The target is a CopG family transcriptional regulator from Pseudomonadota.

Target sequence: MAATTTLKLPEQLKTRIAPLAEAAGKSPHAWMIEALEERVEQSEAYTAFVAEALEAEQEMLRTGEAYAMEDVHQYLLDKLDGKPVKRPKPIKI

Starting minibinder sequence: MKFFKSEEIFKNFLLRVFEKGGDNLEKPLDIFKEAYEAEKEKGSMTPSQAEVLKALIKKLEKLL

Here is the predicted structure of the unmutated complex.
């Protein structure tokens, strides 16, 4: 069940939204909800990207392990194709 | 650059993101897309890294 939140929008913003919503075949309300959802998803993905990038560096520093680029790339492509594959073997650096 | 300073970091990033998703392919896709945009904008991605990321994004989009 949706929560109710009241937003007071600058008039200029309302004016800019109206034609965009109409072009998309949506009410301004629907258009705004979808825009907010999209922005939230983008923000969450960016936050996750940063977290994983930092952890990738920390993990490598802890383990001293590395992989050949082709091994990682091919593994991921094969796994996405549903092939029975084993995780690439790391090497010590 | 702060991210993807080396090939080793990039490779580990790919594995971590993909494997943490388990059976959920939407989350890796979203993360890879944001990584591609952020790194491409900052100029810290090698052509090889960009091609790998783009290929994975395209593959994931086909499956979803």
């Amino acid at each position: 069940m949706a929560a109710t939140t009241t937003l007071k929008l600058p008039e200029q913003l309302k004016t800019r939204i109206a034609p965009l919503a109409e072009a998309a075949g949506k009410s301004p309300h629907a258009w705004m909800i979808e825009a907010l959802e999209e922005r939230v998803e983008q923000s969450e993905a960016y936050t996750a990207f940063v977290a994983e990038a930092l952890e990738a560096e920390q993990e490598m520093l802890r383990t001293g392990e590395a992989y050949a680029m082709e091994d990682v790339h091919q593994y991921l492509l094969d796994k996405l194709d549903g092939k029975p594959v084993k995780r690439p073997k790391p090497i010590k650096i | 650059m702060k991210f993807f300073k080396s090939e080793e970091i990039f490779k580990n990033f790919l594995l971590r993101v993909f494997e943490k998703g388990g059976d959920n392919l939407e989350k890796p896709l979203d993360i890879f897309k944001e990584a591609y945009e952020a790194e491409k904008e900052k100029g810290s991605m090698t052509p090889s890294q960009a091609e790998v990321l783009k290929a994975l994004i395209k593959k994931l989009e086909k499956l979803l």

Every structure and every effect on binding described here comes from computation, not from an experiment.

Q: Do N12D and F18Y together compromise binding relative to the starting design?

A: Yes, predicted binding is far weaker, so the starting design remains the template, the best design so far. In its first helix, N12 hydrogen bonds to the target's E59 and the backbone of A56, while F18 rests against the target's L76, K79 and L80. The variant cannot be placed reliably, so its contacts are unknown. Aspartate may be repelled by E59, and tyrosine's hydroxyl may suit the leucines poorly, but the two effects cannot be separated.

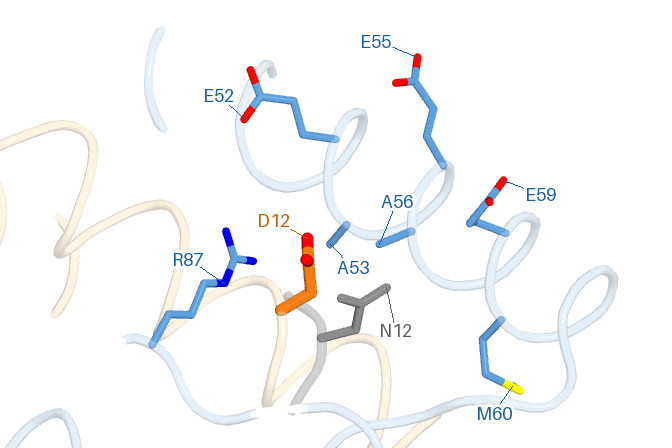
N12D is shown with the old side chain in gray, the new one in orange and target residues, including A56 and E59, in blue. Each close-up shows one of several predicted models, with close polar atoms joined by dashes; the description keeps to bonds found in a majority of the models.

Q: What do E8I and N12V do to the binder's affinity for the target?

A: They lower the predicted affinity. In the template's first helix, E8 lies against the target's M60 and A66, one turn from the hydrogen-bonding N12. No dependable model of the new complex emerges. Valine's side chain cannot form hydrogen bonds, which is a plausible cost, though E8I may contribute too.

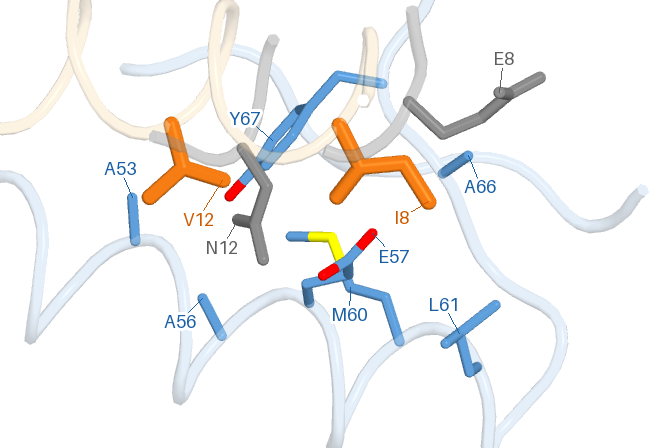
N12V and E8I appear with target residues including A56, M60 and A66.

Q: Is the F13D variant a stronger binder than the template?

A: No, it is predicted to be far weaker. The binder's F13, midway along the first helix, covers the target's F49, E52 and A53. Where the aspartate would sit is uncertain, but it probably gives up a broad nonpolar contact while bringing a negative charge toward E52.

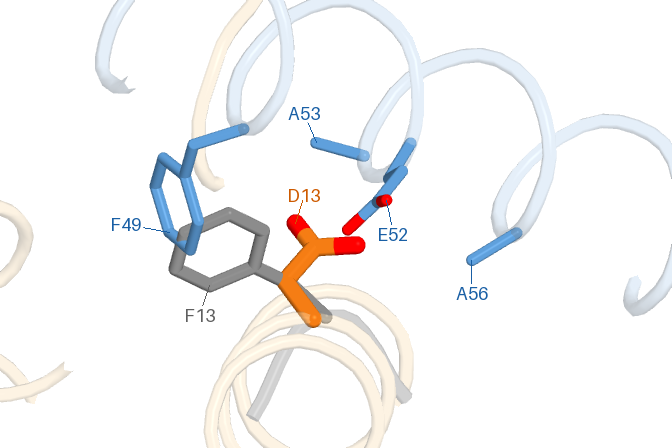
F13D is shown beside the target's F49, E52, A53 and A56.

Q: Does L14W compromise binding relative to the template?

A: Yes, modelled binding suffers badly. The binder's L14, also in the first helix, fits against the target's V72 and L76. Tryptophan is hydrophobic too, so its bulk is the likelier problem, although the variant yields no trustworthy bound structure to confirm this.

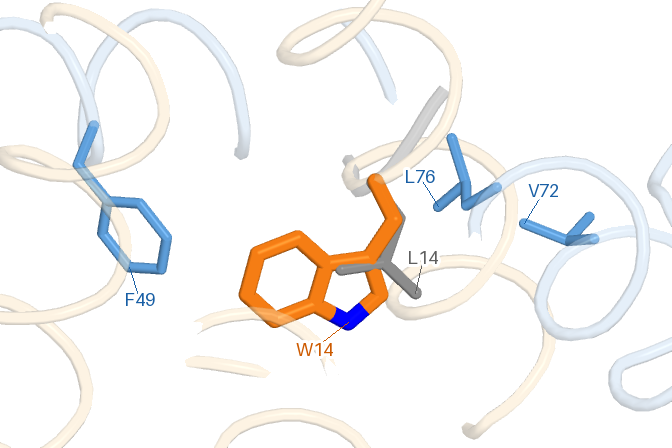
L14W is shown with the target's F49, V72 and L76.

Q: What does V17N do to affinity?

A: It sharply lowers the computed affinity. The template's V17, in the first helix, leans on the target's E52, and the variant's placement is unresolved. Glutamate has a nonpolar stem beneath its charged tip, which may suit valine better than polar asparagine. Asparagine is also a poor helix former.

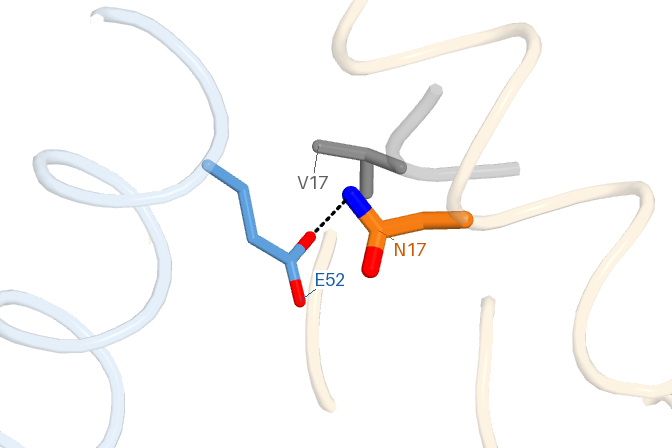
V17N appears next to the target's E52.

Q: Is the N12K variant a stronger binder than the template?

A: No, it is expected to be much weaker. Lysine might seem a natural partner for the target's E59, but the modelling settles on no convincing arrangement. The binder's N12 sits against the target's A56 and bonds to its backbone. Since the variants carrying aspartate or valine here also lose ground, the site may prefer a compact, neutral amide, though only lysine is tested alone.

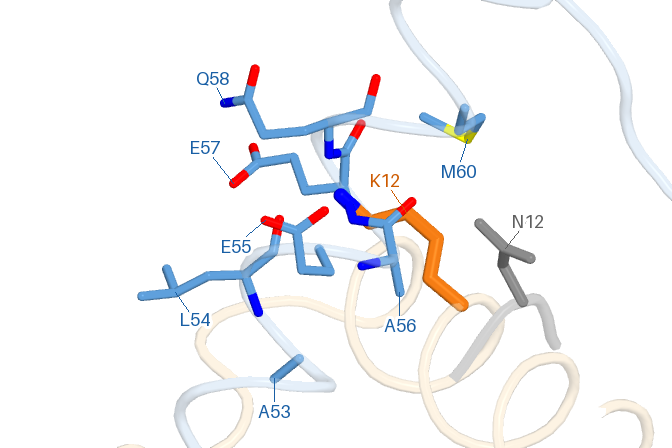
N12K is laid onto the earlier design's pose, near target residues including E55, A56, E57 and M60.

Q: Does E26K compromise binding relative to the template?

A: No, it is a predicted improvement, and this variant becomes the template. E26, in the binder's second helix, has no lasting contact with the target, whereas K26 just grazes the target's E41. So light a touch explains little, but exchanging a negative charge for a positive one near an acidic residue plausibly helps.

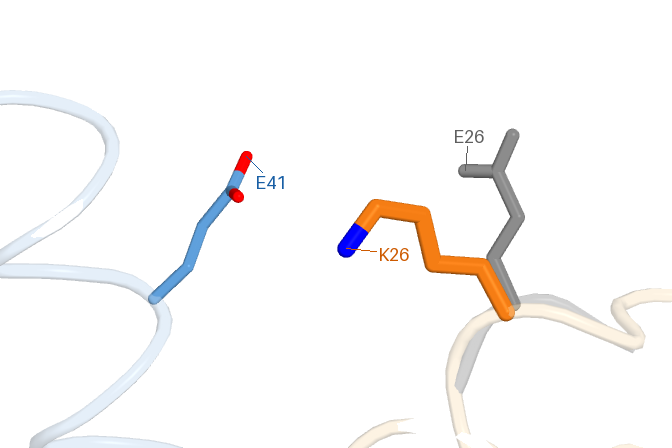
E26K is shown with the target's E41.

Q: What do S48E and A55D do to the binder's affinity?

A: They raise the predicted affinity, and both join K26 in the template. Both lie in the binder's third helix. S48 has no consistent partner, while E48 reaches the target's M69. A55 only brushes the target's H73, while D55 presses against it and forms a hydrogen bond, a good pairing for a carboxylate and a histidine.

Elsewhere, the binder's E19 gains a hydrogen bond to the target's Y75, while its N12 loses its hydrogen bonds to the target and its K11 leaves the target's A68. The gains apparently outweigh these losses, but neither substitution can be credited alone.

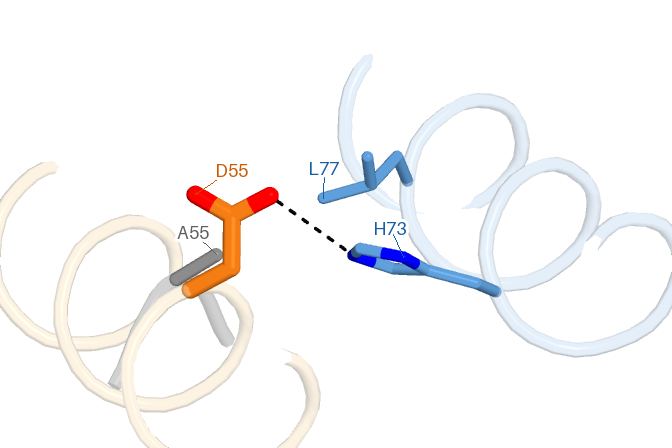
A55D is shown with the target's H73 and L77.

Q: Is the variant with F3L and K11A a stronger binder than the template?

A: Yes, it is predicted to be far stronger, and both substitutions are carried forward. In the binder's opening loop, L3 meets the same target residues as F3: F49, V50, A53 and L54. In the first helix, A11 gives up lysine's hydrogen bond to the backbone of the target's Y67 but still nestles against Y67, M69 and V72.

The binder's F4 now reaches the target's A53, its E7 meets the target's M69 as its E48 lets go, and its N12 regains the bond to the target's A56 backbone. The bond between binder E19 and target Y75 disappears. Smaller side chains may let the surfaces settle together more closely, though each substitution's share is unknown.

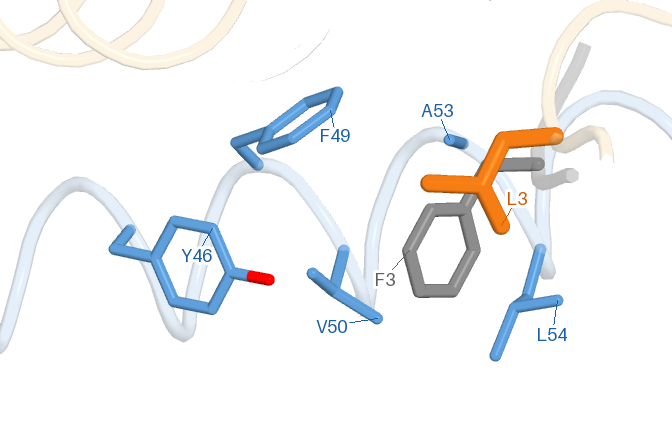
F3L appears among the target's Y46, F49, V50, A53 and L54.

Q: Do A11F and R16E compromise binding relative to the template?

A: Yes, the predicted loss is large. The template's R16, in the first helix, forms salt bridges with the target's E52 and E59 and lies across E55 and A56. E16 instead puts a negative charge close to E52. The binder's F11 keeps the target's M69 and V72 but loses Y67, and its E7 and F10 both come away from M69. Repulsion and crowding may each play a part.

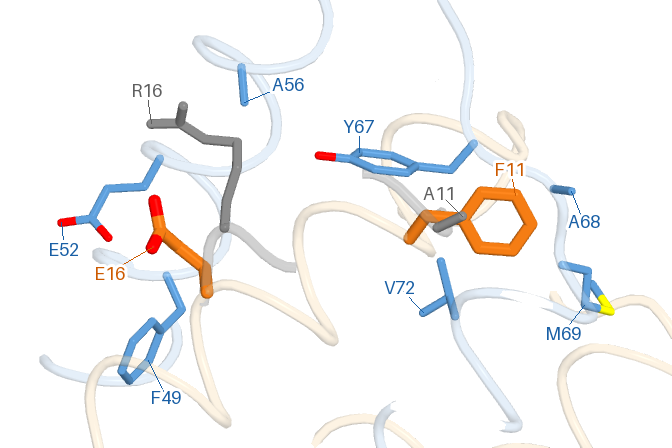
R16E and A11F are shown with target residues including E52, Y67, M69 and V72.

Q: What does R16E alone do to affinity?

A: It lowers the modelled affinity. The salt bridges give way to a glutamate close to the target's E52 and E59, and the binder's N12 loses its hydrogen bond to E59. A new salt bridge from the binder's K20 to the target's E55 apparently cannot offset the repulsion. The drop is smaller than with A11F included, suggesting that phenylalanine carries a cost of its own.

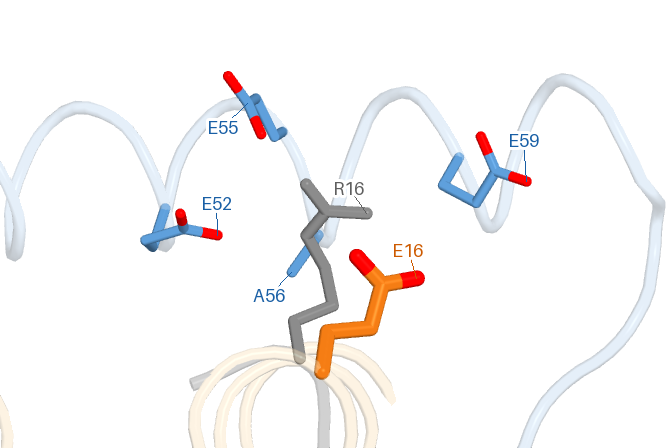
R16E appears beside the target's E52, E55, A56 and E59.

Q: Is the variant with A11Y and E19Y a stronger binder than the template?

A: No, it is computed to be far weaker. The binder's Y11 keeps the target's M69 and V72 and reaches H73, but loses Y67. Farther along the first helix, Y19 lies against the target's Y75 and R87, replacing glutamate's salt bridge to R87. The binder's F10 again leaves the target's M69, and its D55 no longer sits snugly on H73. A ring at position 11 seems to disturb its neighbours, although the lost salt bridge could matter as well.

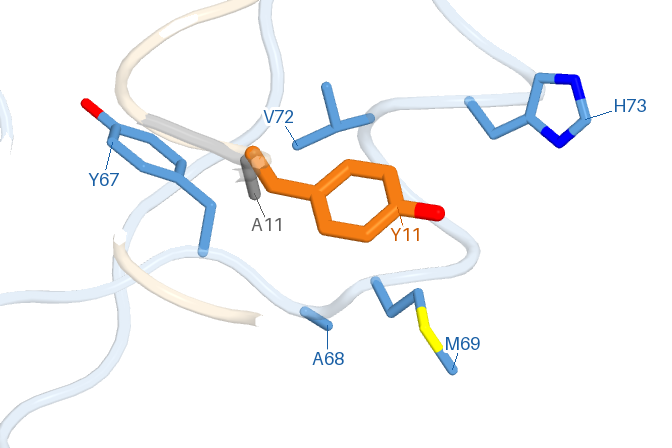
A11Y is shown with the target's Y67, A68, M69, V72 and H73.

Q: Do E34Y and A35W compromise binding relative to the template?

A: Yes, predicted binding falls steeply. These second-helix positions keep their target partners, A45 and Y46 for residue 34 and F49 for residue 35. However, the binder's A38 loses the target's Y46, and its L3 loses the target's L54. The larger rings may wedge the surfaces apart, but these modest changes do not fully explain the size of the drop.

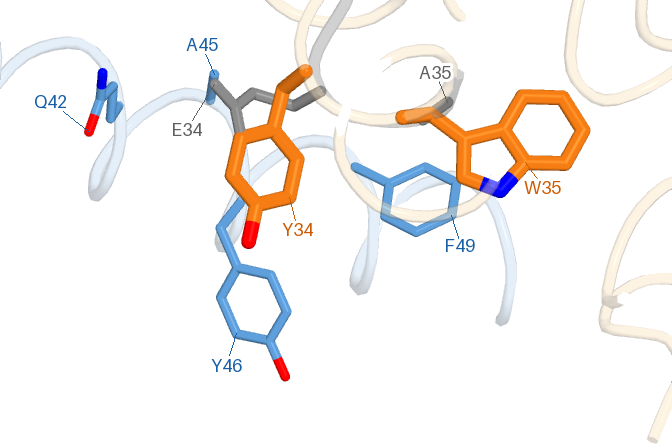
E34Y and A35W appear with the target's Q42, A45, Y46 and F49.

Q: What does V17H do to the binder's affinity?

A: It greatly lowers the expected affinity. Histidine keeps valine's contact with the target's E52 and adds a hydrogen bond to it, and the binder's R16 gains a salt bridge to the target's E55. Yet the binder's N12 loses its bonds to the target's A56 and E59, and its L3 slips off the target's L54. Together with V17N, this suggests that a small nonpolar side chain fits here better than a polar one, even one that finds a bonding partner.

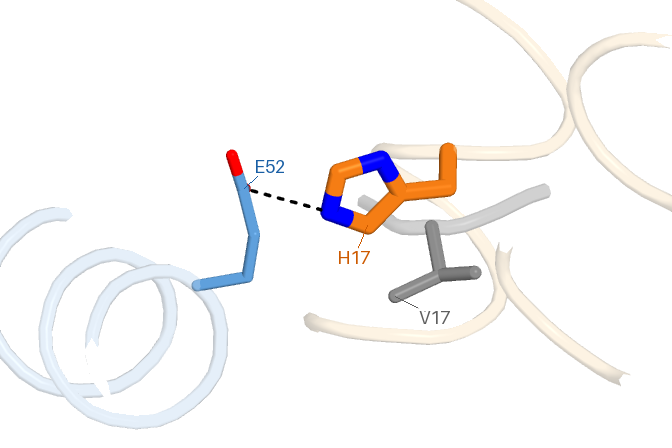
V17H is shown next to the target's E52.

Q: Is the variant with R16D and I31L a stronger binder than the template?

A: No, it is predicted to be much weaker. The binder's D16 loses arginine's salt bridges and sits near the like-charged target E59, while its N12 loses packing against the target's A56 and the bond to E59. In the second helix, L31 keeps isoleucine's contacts with the target's A48 and F49 but trades A45 for E52. The charge reversal is a likely cause, given R16E, but I31L is not tested separately.

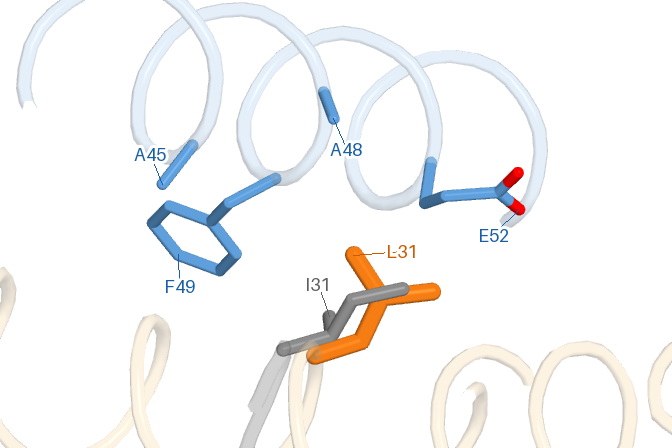
I31L is shown with the target's A45, A48, F49 and E52.

Q: Do F4R and F13M compromise binding relative to the template?

A: Yes, modelled binding weakens. In the binder's opening loop, F4 touches the target's F49 and A53, whereas R4 finds no stable partner, and the neighbouring L3 loses the target's F49, A53 and L54. The binder's M13 retains phenylalanine's contacts with the target's F49, E52 and A53. This points to a loosened loop, without ruling out a cost from methionine.

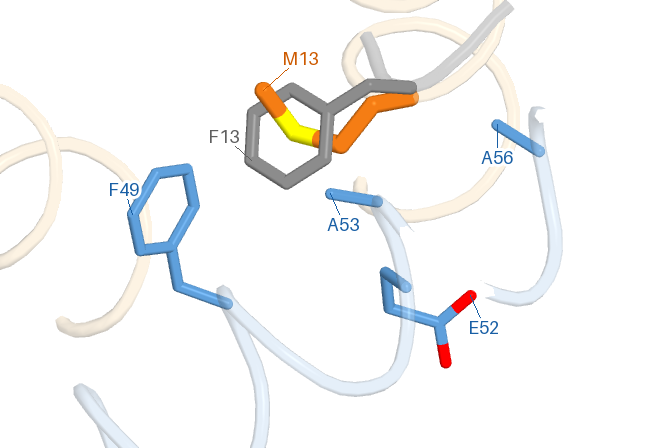
F13M appears beside the target's F49, E52, A53 and A56.

Q: Which design is best overall?

A: It is the one carrying F3L, K11A, E26K, S48E and A55D. It is predicted to bind far better than the starting design, and its interface is modelled with confidence.

Final sequence: MKLFKSEEIFANFLLRVFEKGGDNLKKPLDIFKEAYEAEKEKGSMTPEQAEVLKDLIKKLEKLL

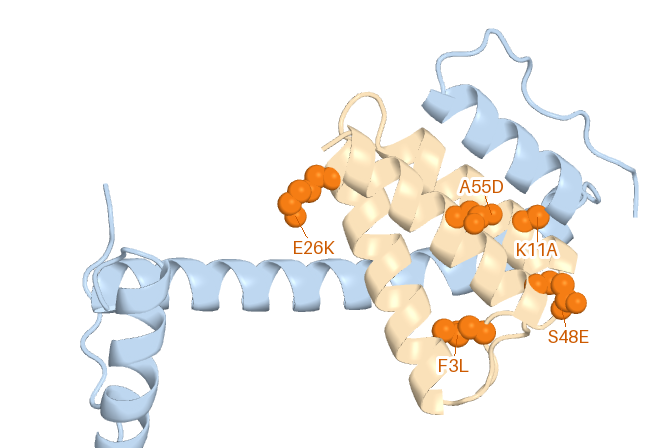
The whole final complex is shown with the target in pale blue, the binder in pale orange and the side chains that differ from the start as orange spheres.

Q: What does this target want from a binder?

A: The predictions favor nonpolar side chains along the binder's opening loop and first helix. L3, F4 and F13 gather around the target's F49 and A53, while L14, L15 and F18 cover the target's stretch from V72 to L80. Between these, compact residues fare best: alanine at binder position 11, asparagine at 12 to bond with the target's A56 backbone and E59, and valine at 17.

They also favor complementary polar groups, most clearly the binder's R16 between the target's E52 and E59 and its K26 near the target's E41. Binder D55 at target H73 and binder E19 at target R87 fit the same pattern, though that evidence comes from paired substitutions.

The predictions argue against acidic residues at binder positions 13 and 16, lysine at 12, tryptophan at 14 and polar residues at 17. With less certainty, since each comes with another substitution, they also disfavor arginine at 4 and aromatic rings at 11, 34 and 35.